# Designing a minibinder for steroid delta-isomerase

The target is a steroid delta-isomerase from Propionibacteriales.

Target sequence: MPTRDQVEATVRQYVDAVGRQDLDATVALFAELARQEDPVGTPPNVGREAIRAFFTRANGVPFTTTLTGPLLVTGDHAAVHFTIEVDTGRAEPMVVRVIDLIRVDEDGLIADLRAVVDAG

Starting binder sequence: SPEDRARYIMFRNLWRLIQAESLEELREVLRDLRREFRRFLRRYRRRLERSGSYERVMREMENLFSLFELREEKFEREERRRRGRRRR

In silico complex, binder last:
Amino acid sequence: MPTRDQVEATVRQYVDAVGRQDLDATVALFAELARQEDPVGTPPNVGREAIRAFFTRANGVPFTTTLTGPLLVTGDHAAVHFTIEVDTGRAEPMVVRVIDLIRVDEDGLIADLRAVVDAG
Amino acid sequence: SPEDRARYIMFRNLWRLIQAESLEELREVLRDLRREFRRFLRRYRRRLERSGSYERVMREMENLFSLFELREEKFEREERRRRGRRRR
Repeated sequence: MPTRDQVEATVRQYVDAVGRQDLDATVALFAELARQEDPVGTPPNVGREAIRAFFTRANGVPFTTTLTGPLLVTGDHAAVHFTIEVDTGRAEPMVVRVIDLIRVDEDGLIADLRAVVDAG
Repeated sequence: SPEDRARYIMFRNLWRLIQAESLEELREVLRDLRREFRRFLRRYRRRLERSGSYERVMREMENLFSLFELREEKFEREERRRRGRRRR
């Protein structure tokens, strides 16, 4: 069982790395056989290769992330609330609101991630 | 609600835009989005106007279209660099 501090640190590092569009740092936070369902309801990415491909495509549009709610932790699970602001070239960014449900393994790496996107 | 329907359309197509791996795929997504949004407005415009959300929905959709333009430009730049390298 990872510690509460490990779970929080991994999750905060994840949101930060994603927001910096740092592909290597982002992928390094995932366990080798991690499962990422992002968003929920789409085919999951399994393993670092698939996850790297996902973030390579996502990083093709400019965005930032901001933590926007409590980070909730129970055991090895966390729920993190954040926004993604996509730079569209217009004055107002496109805003995507997300809650990620994340399980962290014994090594402090993300083993399972499910992204719930506020899309109605 | 029509507002929820609009957010679903926008998110689904943002996701498809992110997943596109070529200019051809991106243009297919854009054609589908234009058709879907026109159909959406024909059905829901008056309800959006009554609820006061029409202007906001239009601005959000315009933002999504702008993102398609930015993505399209990036694919076109990559194709030009590939062709330039081949000619050398």

All structures and effects described here come from a structural model, so they are plausible predictions that no experiment has checked.

1. What does L67F, in the binder's third helix, do to the starting design? Result: The modelled interaction gets weaker. L67 rests against target V61 and V86, whereas the F67 design cannot be placed reliably on the target. Both side chains are hydrophobic, so the trouble may be shape, with a rigid ring fitting less well than leucine between the valines. The starting design remains the parent sequence, the one that the next swap is made in and compared with.

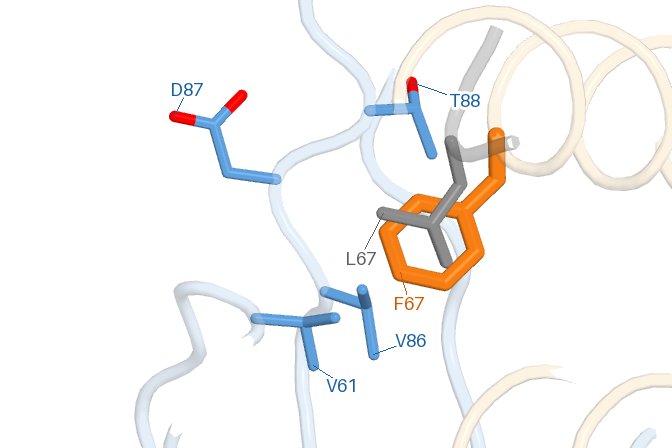
The L67F swap near target V61, V86 and T88, with the old side chain in gray, the new one in orange and target residues in blue. Only one of the repeated predictions is pictured each time, with dashes for its possible hydrogen bonds; the text counts only contacts that most of the models share.

2. How does F11I, in the first helix, compare? Result: The modelled interaction gets stronger. F11 lies against target P39, V117 and A119; I11 keeps A119 and reaches V96. Elsewhere, binder R7 gains a hydrogen bond to the target's D118 backbone, and binder Q19 meets target F54. The smaller hydrophobic side chain may let the helix settle more snugly. This design becomes the parent sequence.

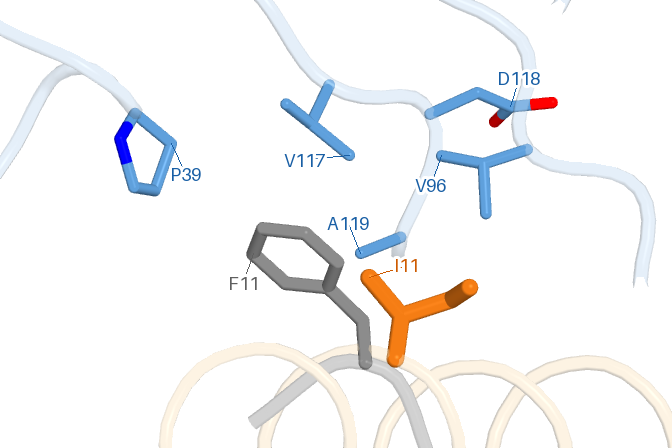
F11I beside target P39, V96, V117 and A119.

3. What follows from R7A, one turn earlier in that helix? Result: The modelled interaction becomes much weaker. R7 hydrogen-bonds to the backbone of target V95 and D118, despite lying near the like charge of target R97. Alanine's side chain cannot make such bonds, and the design has no dependable placement. The bonds appear to be worth more than relief from the repulsion. R7 stays.

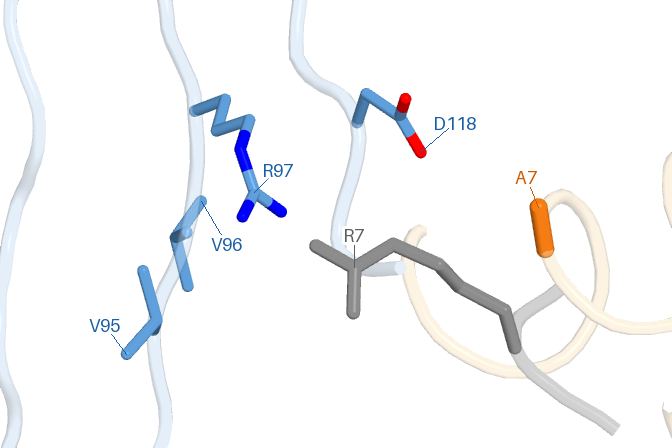
R7A near target V95, R97 and D118.

4. What happens with I18Q in the first helix and K74L in the third? Result: Together they weaken the modelled interaction. In the parent sequence, I18 sits against target A58 and K74 only grazes target G60. The new design's position is uncertain. Polar glutamine may suit the small hydrophobic contact poorly, but either swap could be responsible, and neither is kept.

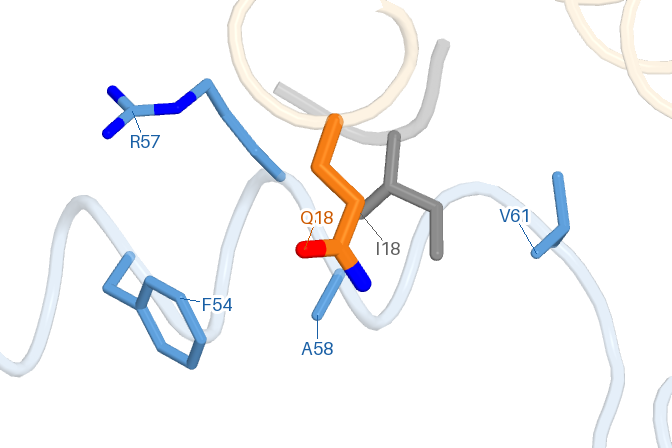
I18Q near target F54, R57, A58 and V61.

5. How does the third helix take N63H with L67W? Result: A much weaker modelled interaction follows. N63 touches target T88 and hydrogen-bonds to the target's E92 backbone, while L67 lies against target V86 and T88. With both replaced, the model finds no convincing arrangement. Crowding by the rings would agree with design 1, though the histidine's share is unknown. Both swaps are dropped.

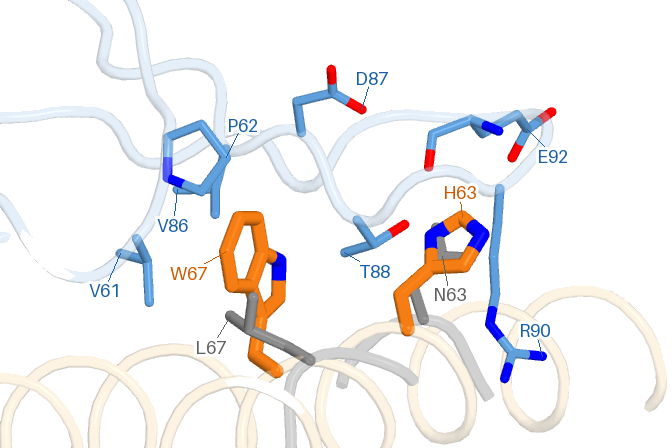
N63H and L67W near target V86, T88, R90 and E92.

6. What is the effect of R7L? Result: The modelled interaction gets much weaker. Leucine offers more hydrophobic surface than alanine, but it is equally unable to replace arginine's hydrogen bonds to the backbone of target V95 and D118. No reliable complex emerges, which suggests that bulk is no substitute for polar contacts here. The parent sequence is unchanged.

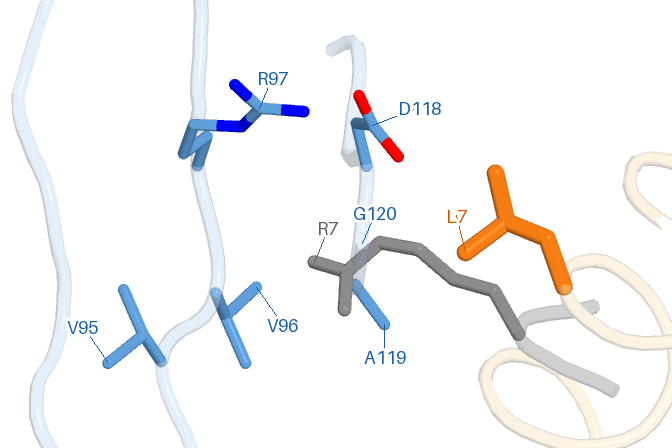
R7L near target V95, R97 and D118.

7. How does N63E fare alongside K74R? Result: This pair makes the modelled interaction weaker. Glutamate is longer than asparagine and lacks its side-chain hydrogen-bond donor, so it may fit poorly where N63 meets target T88 and the backbone of acidic E92. K74R keeps the charge at a marginal contact with target G60. The new design's placement is too uncertain to test this explanation, and neither swap is retained.

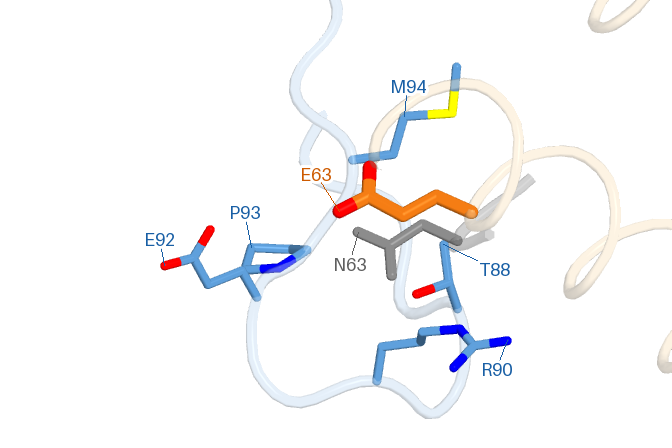
N63E near target T88, R90 and E92.

8. What comes of combining R7F and K74H? Result: The modelled interaction is much weaker. Phenylalanine cannot supply R7's hydrogen bonds to target V95 and D118, and histidine replaces a lysine that only skims target G60. The model cannot settle on a bound position. This matches the single swaps at position 7, although K74H may contribute. The parent sequence stands.

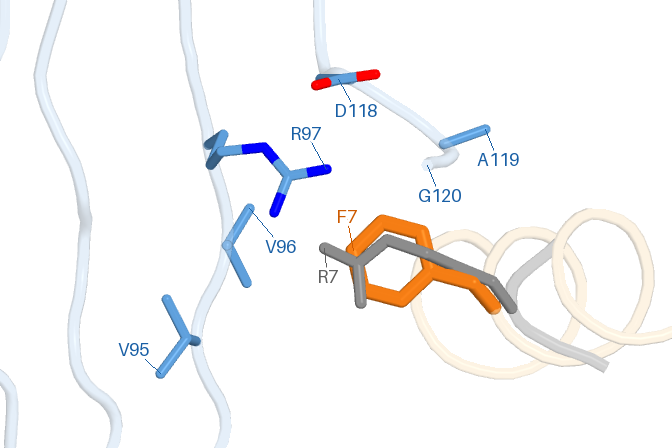
R7F near target V95, R97 and D118.

9. What do Q19W in the first helix and R59N in the third do together? Result: The modelled interaction weakens. W19 keeps Q19's contact with target F54 but loses its hydrogen bond to target R57. N59 gives up R59's salt bridge with target E92 and only brushes target R90. Binder R7 also loses its bond to target D118. Binder M10 now meets target M94, and binder N63 bonds to target T88, but these gains apparently fall short. Both swaps are discarded.

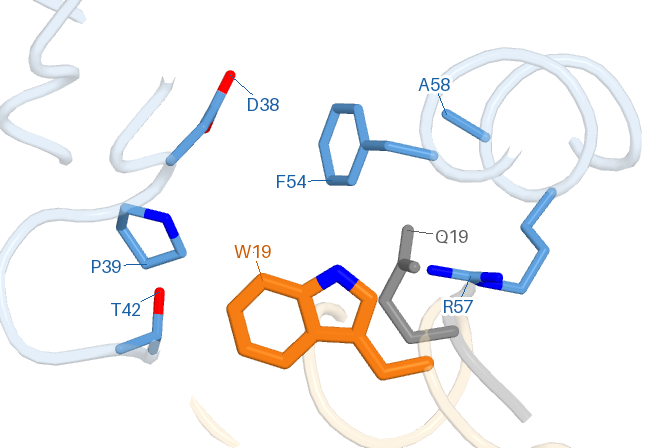
Q19W near target P39, F54 and R57.

10. What about E21Y, in the loop after the first helix, with L70F in the third helix? Result: They leave the modelled interaction much weaker. E21 forms a salt bridge with target R57, which neutral tyrosine cannot do, and L70 leans on target T88, where a ring may fit poorly. The design has no trustworthy placement, and the two effects cannot be separated. Neither swap goes forward.

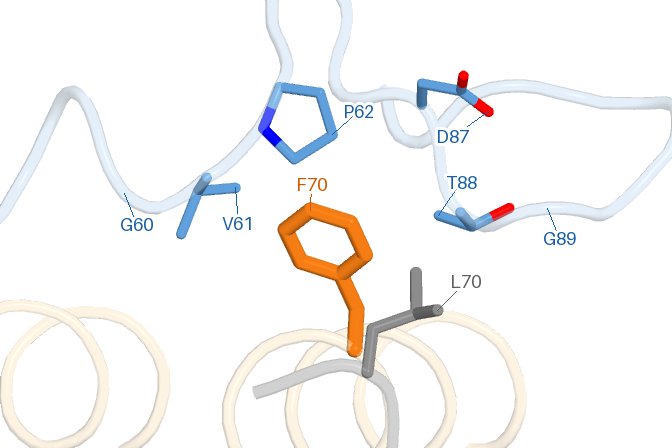
L70F near target V61, T88 and G89.

11. How does R7E perform when paired with E21P? Result: The modelled interaction is about as strong as before. E7 trades arginine's backbone hydrogen bonds for a salt bridge with target R97, while P21 loses the salt bridge to target R57. Binder Y8, R12 and E62 gain contacts with target G120, A119 and R90, respectively, and binder L70 leaves target T88. Position 7 thus seems to accept either charge, provided it finds a polar partner. The parent sequence is retained.

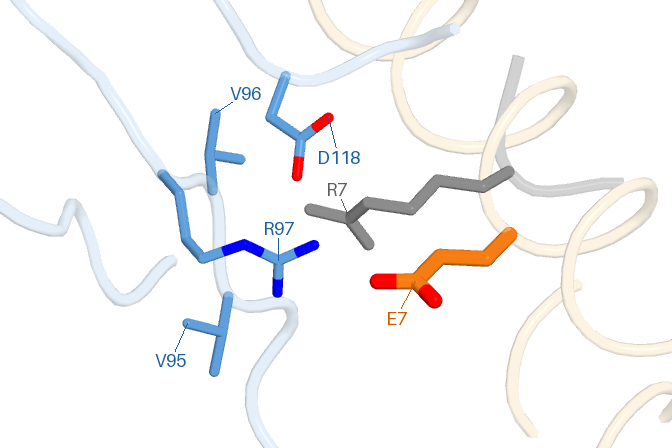
R7E near target V95, R97 and D118.

12. What happens when the first helix carries L14Y and Q19E? Result: The modelled interaction gets weaker. Y14 extends leucine's contact with target M94 to V86 and V96. E19, however, loses glutamine's hydrogen bond to target R57 and forms no salt bridge in its place. Binder I18 gains a backbone hydrogen bond to R57, but binder S66 and L70 part from target R90 and T88. The larger tyrosine may displace the third helix, though its role is not isolated. Both swaps are set aside.

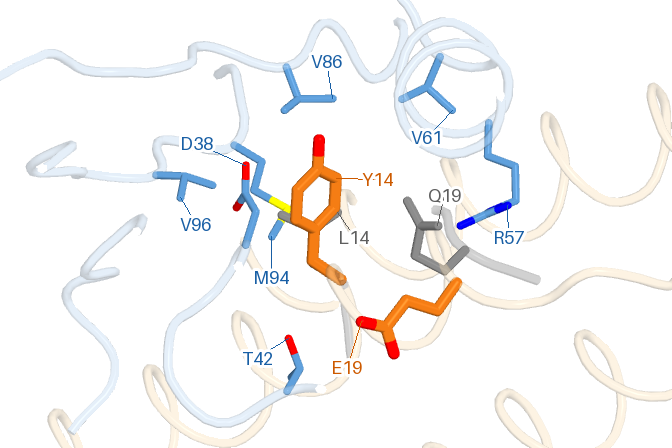
L14Y and Q19E near target R57, V86, M94 and V96.

13. What does R71K do in the third helix? Result: The modelled interaction hardly changes. In this parent sequence, R71 makes only glancing contact with target R57, G60 and V61, and K71 just reaches R57. Binder S66 loses its contact with target R90 at no evident cost. Such a peripheral position probably has little preference between the basic side chains. R71 is kept.

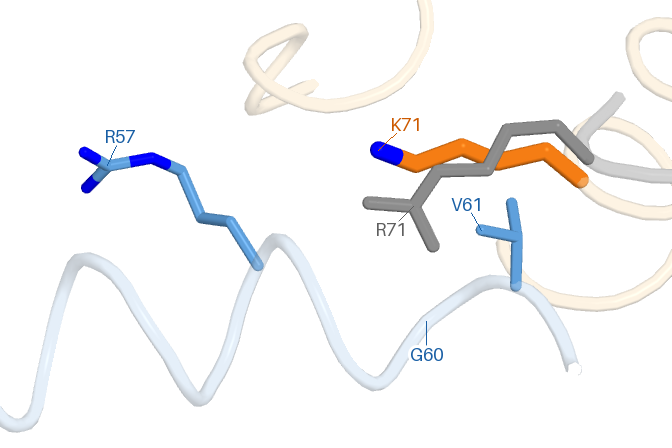
R71K near target R57, G60 and V61.

14. How does R7M behave together with L64D in the third helix? Result: The modelled interaction turns much weaker. Methionine is long and flexible like arginine but cannot reproduce its bonds to target V95 and D118. Aspartate puts a charge where L64 meets hydrophobic target M94. Either change could explain why no credible bound arrangement appears, and both are dropped.

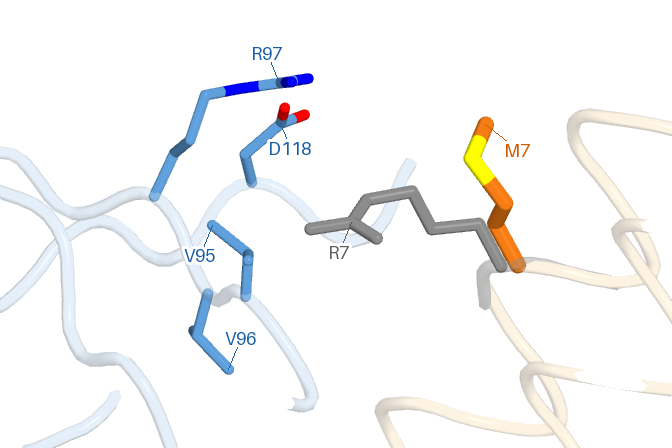
R7M near target V95, R97 and D118, with the variant laid onto the earlier design's pose.

15. What is the outcome of I18L with R59M? Result: A weaker modelled interaction results. Leucine preserves hydrophobicity but alters the branching where I18 meets target A58, and methionine removes R59's salt bridge with target E92. The design's placement is doubtful. Design 9 also gives up that bridge and weakens in the model, but neither design isolates the loss. The parent sequence stays as it is.

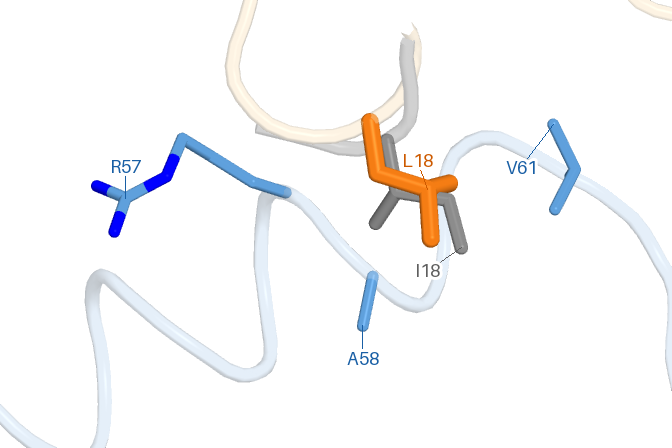
I18L near target R57, A58 and V61.

16. What do Y8S and W15Y, both in the first helix, bring about? Result: The modelled interaction gets much stronger. W15 lies against target P39, V96 and V117. Y15 keeps P39 and V117, adds F54, and hydrogen-bonds to target D38, a natural partner for its hydroxyl. At position 8, tyrosine's contact with target A119 gives way to a hydrogen bond between the two backbones, perhaps because serine allows a closer approach. Binder N63 also bonds to target T88. Either swap or both may drive the gain, and this design becomes the parent sequence.

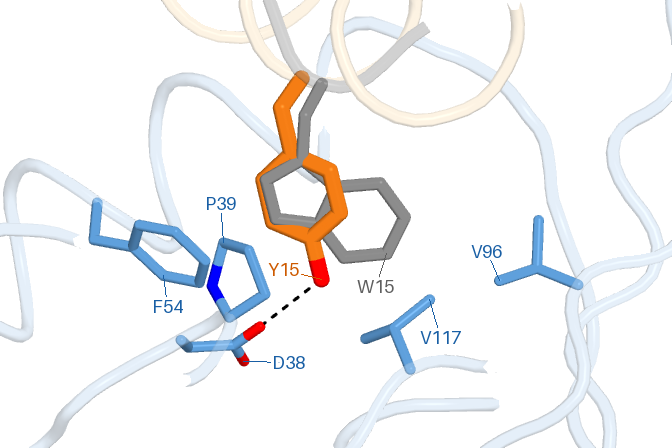
W15Y near target D38, P39, F54 and V117.

17. How does this parent sequence respond to D4Q in the first helix and R71S in the third? Result: The strength of the modelled interaction stays about level. Q4 touches target G120 just as D4 does. R71 now hydrogen-bonds to the target's G60 backbone, whereas S71 makes no lasting contact. That bond seems dispensable, unless D4Q offsets its loss. Neither swap is adopted.

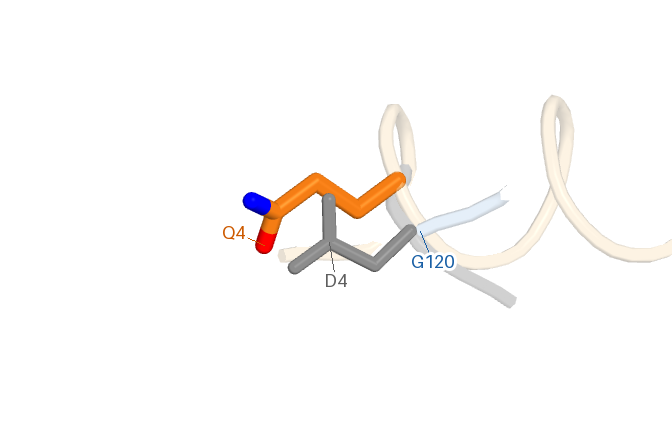
D4Q beside target G120.

18. What does S8I do? Result: The modelled interaction gets much weaker. I8 still touches target A119, but the hydrogen bond between the backbones disappears. Binder I11, N63 and L67 also lose contacts with target V96, T88 and V61, respectively. Both isoleucine and the original tyrosine lack the backbone bond, suggesting that a large side chain holds the helix away from the target. S8 stays.

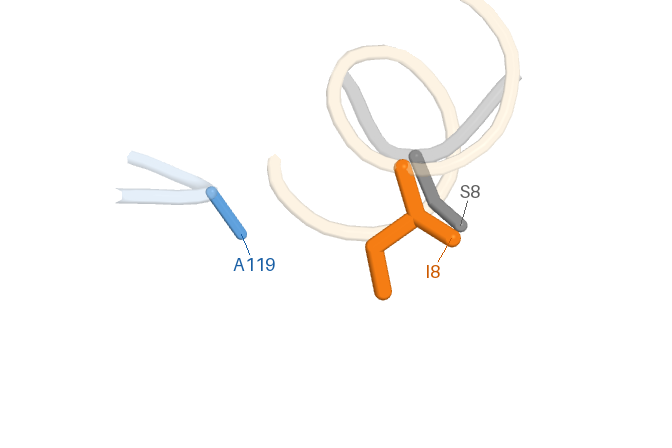
S8I beside target A119.

19. What happens with D4S and Q19D in the first helix? Result: The pair strengthens the modelled interaction. S4 keeps the contact with target G120, which binder R7 now also reaches. D19 exchanges glutamine's hydrogen bond to target R57 and contact with F54 for a salt bridge with R57. Binder E21 loses its own bridge to R57, and binder Y15 leaves target V117. Aspartate's shorter reach may position the charge better than glutamate's in design 12, but accompanying swaps cloud the comparison. Both swaps are kept.

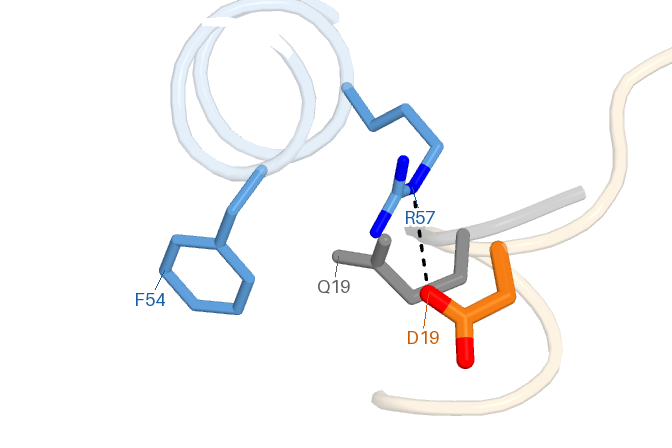
Q19D near target F54 and R57.

Design 19 is the best overall. It carries D4S, Y8S, F11I, W15Y and Q19D, and its confidently modelled interaction is much stronger than that of the starting design.

Final binder sequence: SPESRARSIMIRNLYRLIDAESLEELREVLRDLRREFRRFLRRYRRRLERSGSYERVMREMENLFSLFELREEKFEREERRRRGRRRR

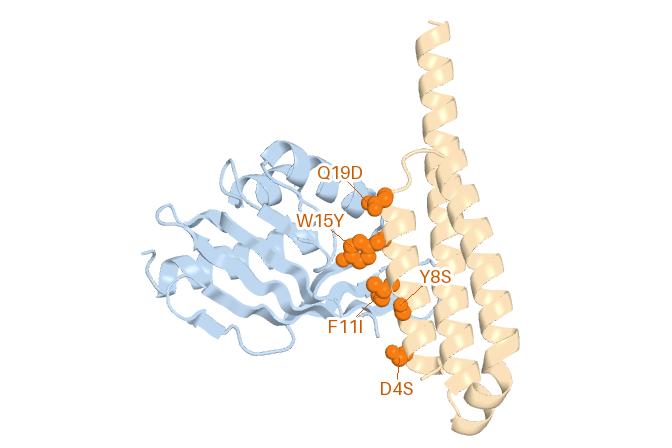
The whole final complex, with the target in pale blue, the binder in pale orange and side chains that differ from the start as orange spheres.

In the binder's first helix, the predictions favor a polar anchor at position 7, where arginine bonds to the backbone of target V95 and D118. Glutamate paired with target R97 may be an alternative. They favor small serine at 8, although its backbone bond is not evident in the final complex, and isoleucine at 11 against target V96, V117 and A119. Tyrosine at 15 bonds to target D38 and aspartate at 19 pairs with target R57, though each is tested only with another swap. Hydrophobic L14 and I18 cover target M94 and A58.

In the third helix, the predictions favor keeping the original side chains: E62 paired with target R90, N63 bonded to target T88 and E92, and leucines at 64, 67 and 70 against target M94, V61, V86 and T88. Positions 4 and 71 appear more tolerant. The clearest things to avoid, according to the model, are a nonpolar side chain at 7, a bulky one at 8 and an aromatic ring at 67.